# Fitting a nanobody to the loops of lambda protein D

How can a binder cover greasy side chains while also satisfying the charges and backbone groups beside them? That was the problem posed by this site on bacteriophage lambda head decoration protein D, from Betaproteobacteria. Much of the site lay in loops, where leucines sat next to an aspartate and a lysine.

The target sequence: MTTALLNGRWAYRSFHHAPIVIVDGQVAGTPELAQPWSPPGVLDATTDAGGRVTGTLTFGPGIALKVDGHVRAASETAPASIELVGAGLGSVNRIKGYFVPGSDHVVGTILCVANDLLKLPNGTVGPFVLHPQKAA

The starting nanobody: EVQLVESGGGLVQPGGSLRLSCAASGGSISDYPMGWFRQAPGKEREFVAAINVERGKTAYADSVKGRFTISADNSKNTAYLQMNSLKPEDTAVYYCAKMYTWWDADWGQGTLVTVSS

Predicted complex (target, then binder):
Amino acid sequence: MTTALLNGRWAYRSFHHAPIVIVDGQVAGTPELAQPWSPPGVLDATTDAGGRVTGTLTFGPGIALKVDGHVRAASETAPASIELVGAGLGSVNRIKGYFVPGSDHVVGTILCVANDLLKLPNGTVGPFVLHPQKAA
Amino acid sequence: EVQLVESGGGLVQPGGSLRLSCAASGGSISDYPMGWFRQAPGKEREFVAAINVERGKTAYADSVKGRFTISADNSKNTAYLQMNSLKPEDTAVYYCAKMYTWWDADWGQGTLVTVSS
Repeated sequence: MTTALLNGRWAYRSFHHAPIVIVDGQVAGTPELAQPWSPPGVLDATTDAGGRVTGTLTFGPGIALKVDGHVRAASETAPASIELVGAGLGSVNRIKGYFVPGSDHVVGTILCVANDLLKLPNGTVGPFVLHPQKAA
Repeated sequence: EVQLVESGGGLVQPGGSLRLSCAASGGSISDYPMGWFRQAPGKEREFVAAINVERGKTAYADSVKGRFTISADNSKNTAYLQMNSLKPEDTAVYYCAKMYTWWDADWGQGTLVTVSS
């Protein structure tokens, strides 16, 4: 089994992470605890022999991002990783993460590059988790 | 709190056109995106189209691209959905929304569109 490949259906969750601002050497404001970015999503993906990932990240009927990117195999110094772009509905997001050693989860960050429809600021970032959806 | 009232639904034959209107009161249509969603019997509510009036940006579900056009008239505080080349699968109750997020919105009461011979 190639658990380091991003194939099939995956449950997706992500959360907002407010940036820390430093003014005169002090934290300005209070960093907000993680809040959900969206309802739980589903990633349907295929990884080809060369490690290219294509798929769709769906949050509801008509609400989906097209996903394209790569899985990189584990090395002696790093776990297997993903680097994806999720785009659609006026947004472009970069999704970068690692397969967690000893588990079937992928964790990392999602970064908003653009979101002109909802005016989400460029650079908005937060953690995400992917895990395989199990057969019924 | 904003109130949204949809109008313009009705019975139309396949290939026909309708224009839906969403009149807003108690708030502006320009401070958050305005959207149209639809719900067919037995299905979940589906995103159709949205407009950010301030930025002049629109988004459409793949199922309606090229056939539907969302627009707005700030002077009338009203959003519109022009629906062309209608198909039976477009039959649904259409809801106007003022969208704070994709999943948090103020909703209208809906207007029924039936596409049938």

All effects on binding described here, like the structures behind them, were predicted by computer and not measured. Residues are numbered sequentially along each chain, without an antibody numbering scheme.

In the starting model, the nanobody's second binding loop, CDR2, met target Leu89, Asp116, Leu117 and Lys119, while CDR1 touched Leu118. CDR3 laid tryptophans on largely nonpolar surface, and the framework rested around target Pro61. A script chose the replacements, making each candidate from the running best.

## 1. N52I/A59V

Computed binding went down sharply with N52I/A59V. In the starting CDR2, Asn52 lay against target Leu117 and hydrogen-bonded to its backbone, while binder Ala59 touched target Leu89. Isoleucine's side chain cannot make that bond, which may have contributed. However, the candidate could not be placed reliably on the target, and neither replacement could be blamed alone.

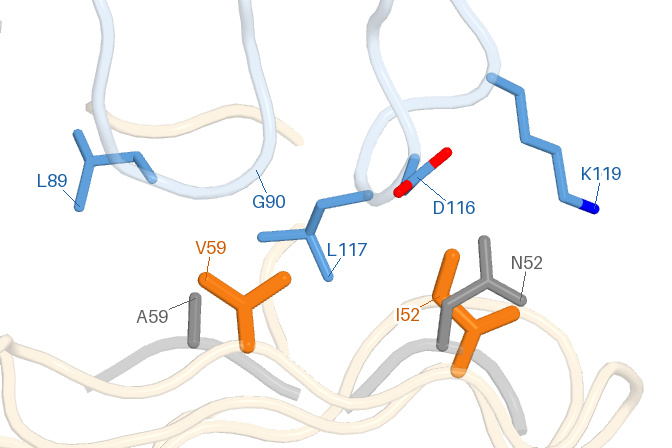
N52I/A59V is shown with old side chains in gray, new ones in orange, and target residues, including Leu89 and Leu117, in blue. The close-ups each come from a single predicted structure, whose polar contacts are dashed; the discussion ignores those that don't recur across predictions.

## 2. N52D/R55K

N52D/R55K brought a large predicted loss. Binder Asp52 still touched target Leu117 but made no hydrogen bond, plausibly because aspartate lacks asparagine's donor group. Nearby in CDR2, Lys55 exchanged arginine's salt bridge to target Asp116 for bonds to the backbone of Asn115 and Asp116. Binder Ala50 also lost contact with target Leu117.

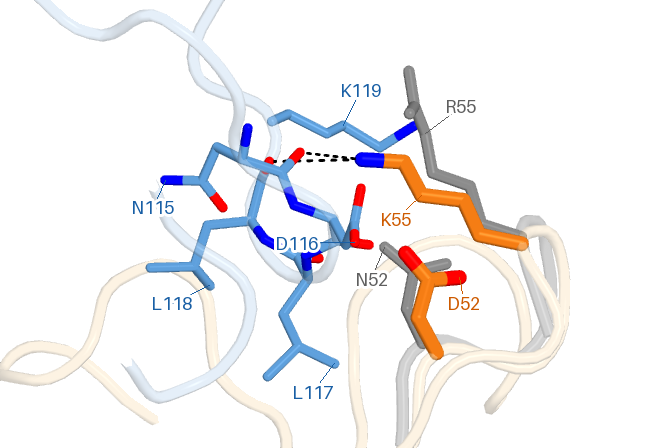
N52D/R55K is shown beside the target stretch from Asn115 to Lys119.

## 3. N52G

On its own, N52G was inferior to the running best by the score. Without a side chain, binder position 52 lost its hydrogen bond and only grazed target Leu117, and binder Arg55 lost its packing and salt bridge with target Asp116. This suggested that the asparagine both held the target loop and helped position its CDR2 neighbors.

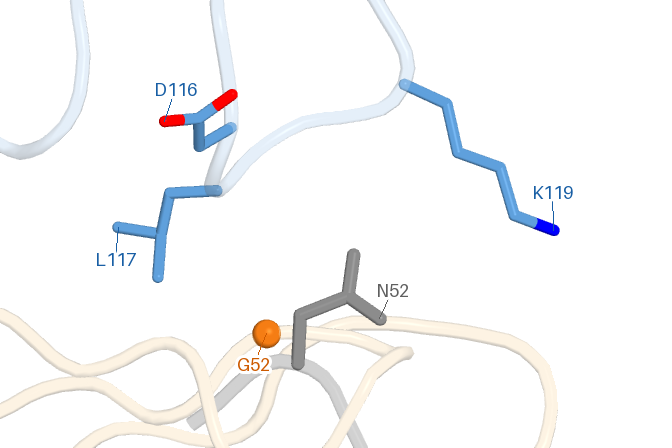
N52G appears with target Asp116, Leu117 and Lys119.

## 4. N52L/W103L

The pair N52L/W103L was expected to hurt binding badly. Binder Leu52 kept contact with target Leu117 but lacked the hydrogen bond. In CDR3, Trp103 had spanned target Ser38, Pro39 and Phe59, whereas the smaller leucine reached only Pro39. Either loss could have mattered, and a new salt bridge from binder Lys57 to target Asp116 did not rescue the candidate.

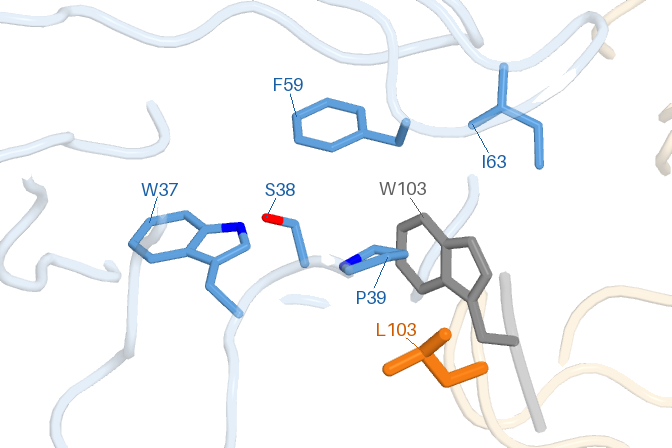
W103L is shown with target residues including Ser38, Pro39 and Phe59.

## 5. R55K

R55K left computed binding about level, and the running best stayed unchanged. Binder Arg55 had rested against target Asp116 and Lys119, forming a salt bridge with the former, while lysine merely brushed Asp116. Those particular arginine contacts therefore seemed dispensable, which pointed to N52D as the likelier source of trouble in candidate 2.

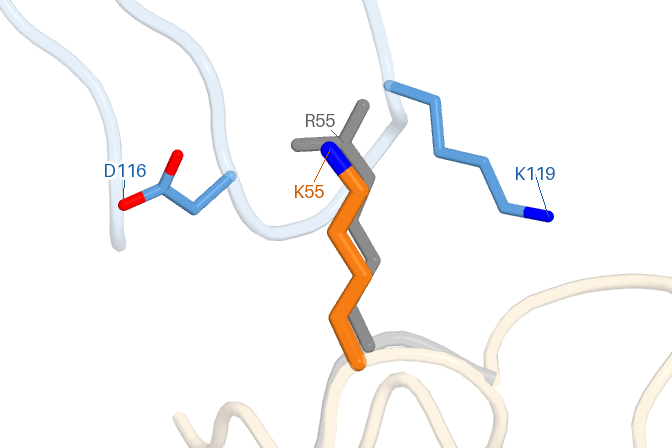
R55K appears beside target Asp116 and Lys119.

## 6. A50Y/N52R

A steep predicted loss followed A50Y/N52R. Binder Ala50 and Asn52, both in CDR2, had sat against target Leu117, and both replacements were much larger. Crowding was a reasonable guess, but the model gave no dependable arrangement of the complex in which to check it.

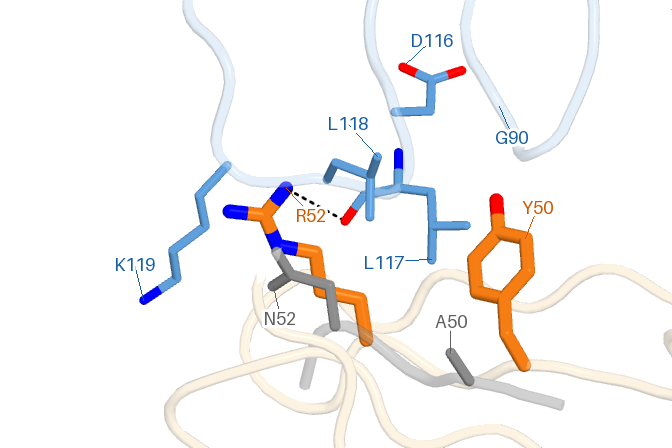
A50Y/N52R is shown with target residues including Asp116, Leu117 and Leu118.

## 7. P33A

By the score, P33A was roughly equal to the running best, and it was not kept. In CDR1, Pro33 had touched target Leu118, whereas alanine touched Leu117. Binder Lys57 also gained contacts with target Gly90 and Leu117. One small nonpolar residue could apparently stand in for another here.

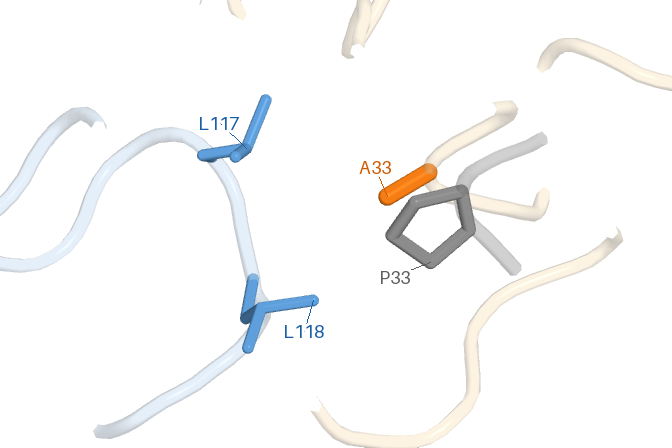
P33A appears next to target Leu117 and Leu118.

## 8. R55Q

With R55Q, computed binding went down. Binder Gln55 still lay against target Asp116, but the salt bridge and the contact with target Lys119 were gone. Since lysine had been tolerated with hardly any contact, a positive charge near the aspartate may have mattered more than close packing.

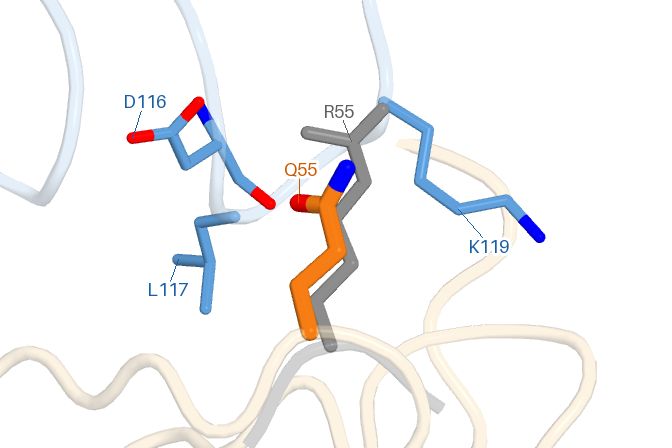
R55Q is shown with target Asp116, Leu117 and Lys119.

## 9. I51V/K57M

I51V/K57M made no appreciable difference to predicted binding and was not carried forward. In CDR2, position 51 only skimmed target Leu117 with either side chain. Binder Met57 reached target Gly90 and Leu117 as well as Asp116, which lysine had already touched. A wider footprint did not by itself make a superior candidate.

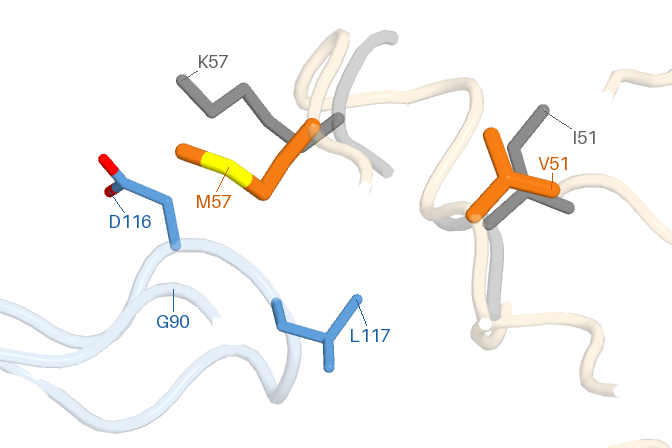
I51V/K57M appears with target Gly90, Asp116 and Leu117.

## 10. N52V/R55F

The candidate carrying N52V/R55F was far inferior by the score. These nonpolar binder side chains could supply neither Asn52's hydrogen bond to target Leu117 nor Arg55's charge near target Asp116. That fitted the earlier results, though no trustworthy bound structure emerged to show what had happened.

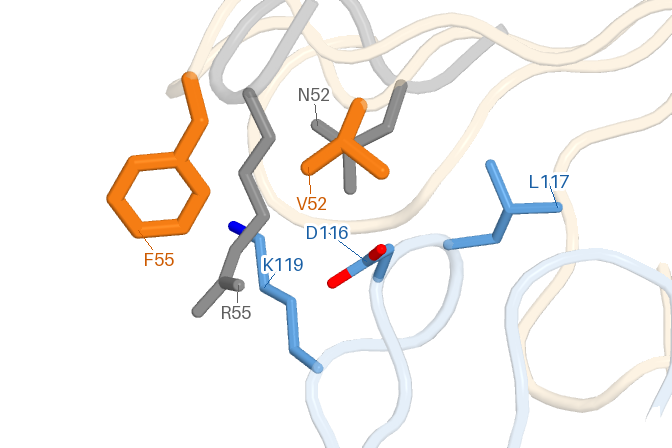
N52V/R55F is shown near target Asp116, Leu117 and Lys119.

## 11. A59L/W102F

A59L/W102F produced a predicted gain and became the running best. Binder Ala59 had touched only target Leu89, while leucine extended to Leu117 too. In CDR3, Phe102 kept tryptophan's contacts with target Ile63, Leu89, Leu117 and Leu118 using a smaller ring.

A closer nonpolar fit may have outweighed the contacts lost elsewhere: binder Phe47 left target Leu89, and binder Arg55 gave up its packing and salt bridge with target Asp116. Because the replacements came together, neither could take the credit alone.

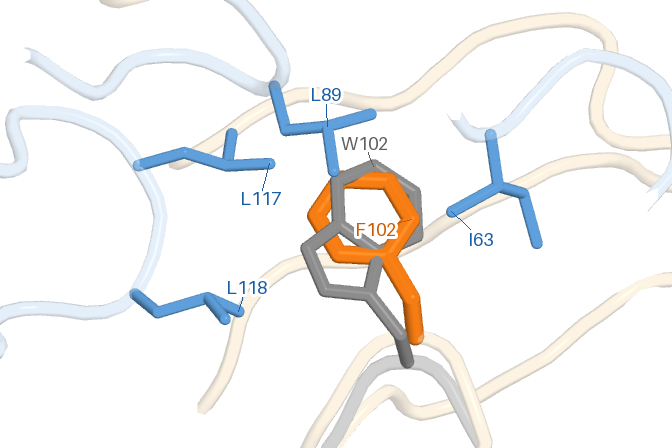
W102F appears among target Ile63, Leu89, Leu117 and Leu118.

## 12. P33M

Made on the new running best, P33M was expected to hurt. Binder Pro33 now touched both target Leu117 and Leu118, and methionine did the same, but binder Ala50 lost its contact with Leu117. The longer side chain gained no new partner and may have nudged the target loop away from CDR2.

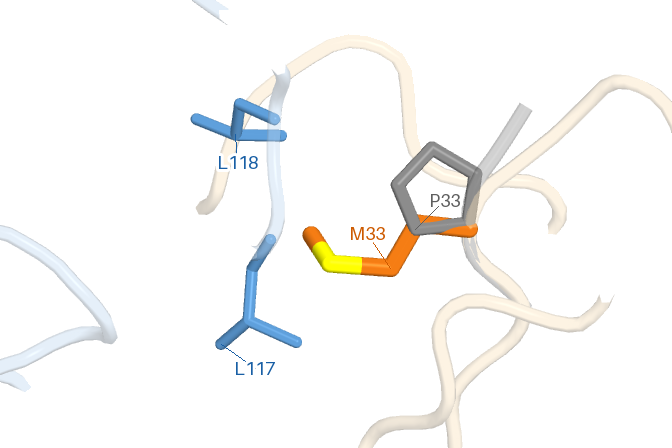
P33M is shown against target Leu117 and Leu118.

## 13. A50W

A50W sent computed binding far down. Binder Trp50 reached target Asp116 in addition to alanine's partner, Leu117, and framework Phe37 and Phe47 gained contacts with target Ile63 and Leu89, respectively. However, binder Phe47 lost its backbone hydrogen bond to target Pro61 and its contact with Ile63, and binder Glu46 also left Pro61. The bulky ring probably shifted how the whole nanobody sat.

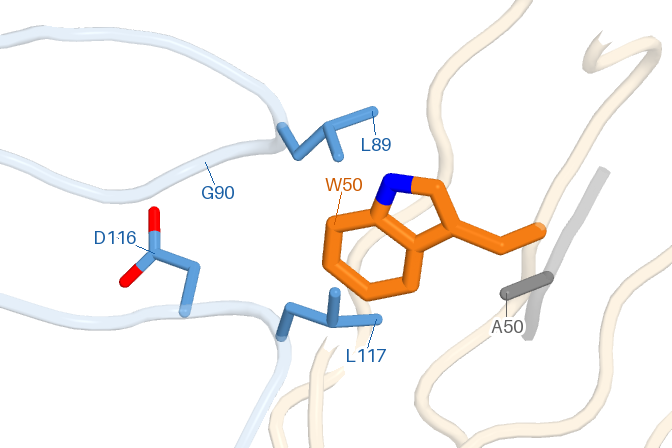
A50W appears with target Leu89, Gly90, Asp116 and Leu117.

## 14. F102Y

The predicted loss from F102Y was large. Binder Tyr102 kept the contacts with the target leucines and added a hydrogen bond to the backbone of Leu89, but no longer touched target Ile63. Burying a hydroxyl in such greasy surroundings may have cost more than the new bond returned.

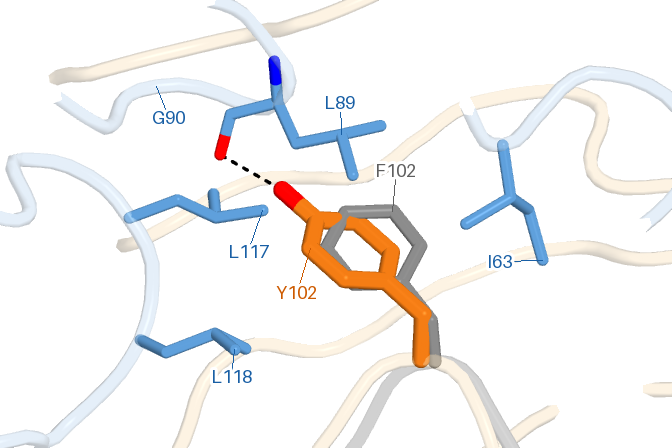
F102Y is shown with target residues including Ile63, Leu89 and Leu117.

## 15. P33L/E54V

P33L/E54V came out inferior by the score. Binder Leu33 kept proline's partners, target Leu117 and Leu118, but binder Ala50 and Phe102 both lost Leu117. In CDR2, Val54 made no lasting contact, whereas Glu54 had paired with target Lys119 in the starting model. Binder Arg55 also lost a hydrogen bond to the backbone of target Asn115. The resemblance to P33M suggested crowding, although E54V could have contributed.

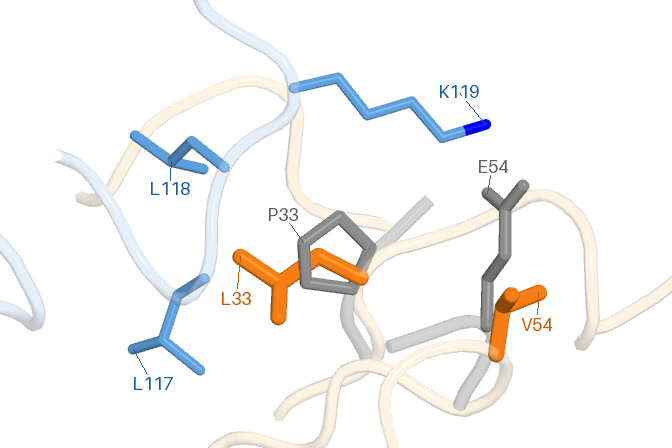
P33L/E54V appears beside target Leu117, Leu118 and Lys119.

## 16. L59F

Computed binding went up with L59F, which was kept in the running best. Binder Leu59 had touched target Leu89 and Leu117, and the phenyl ring covered Gly90 and Asp116 as well. Binder Phe47 regained target Leu89, and binder Arg55 again rested against target Asp116. The broad, flat side chain seemed well suited to bridging the two target loops.

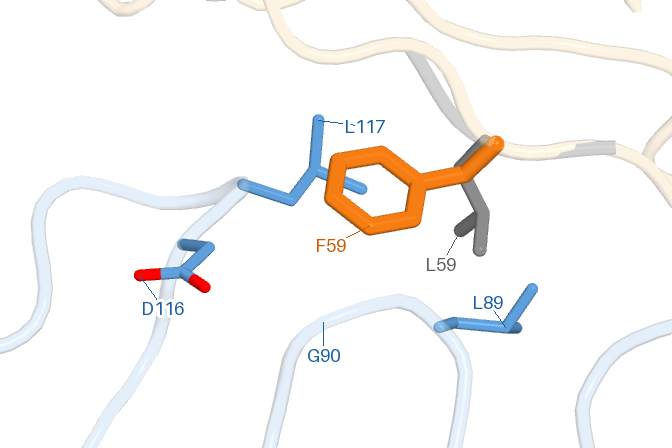
L59F is shown with target Leu89, Gly90, Asp116 and Leu117.

## What this target wants from a binder

The best design overall carried A59F/W102F relative to the start. It was superior to the starting nanobody by the score, and its interface was predicted with confidence.

The final sequence: EVQLVESGGGLVQPGGSLRLSCAASGGSISDYPMGWFRQAPGKEREFVAAINVERGKTFYADSVKGRFTISADNSKNTAYLQMNSLKPEDTAVYYCAKMYTFWDADWGQGTLVTVSS

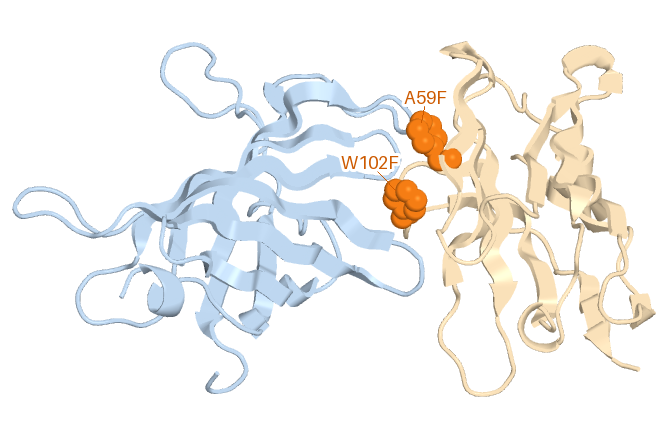
The whole final complex is shown with the target in pale blue, the binder in pale orange and the A59F/W102F side chains as orange spheres.

The predictions favored nonpolar cover for target Ile63, Leu89, Leu117 and Leu118. Phenylalanine outdid leucine at binder position 59 and tyrosine at 102, though its advantage over the original Trp102 was never isolated. Binder Trp103 extended the cover to target Ser38, Pro39 and Phe59, while framework Phe47 held a backbone hydrogen bond to target Pro61.

At the polar edge, the predictions favored asparagine at binder position 52, bonded to the backbone of target Leu117. Every candidate that replaced it fared worse, although only glycine was tried alone. Binder position 55 appeared to prefer a positive charge near target Asp116, from either arginine or lysine.

The changes to avoid were extra bulk at binder positions 33 and 50, a hydroxyl on the ring at 102, and loss of the amide at 52 or the charge at 55. Modelled binding was best with small residues at 33 and 50, phenyl rings at 59 and 102, and the backbone hydrogen bonds to target Pro61 and Leu117 intact.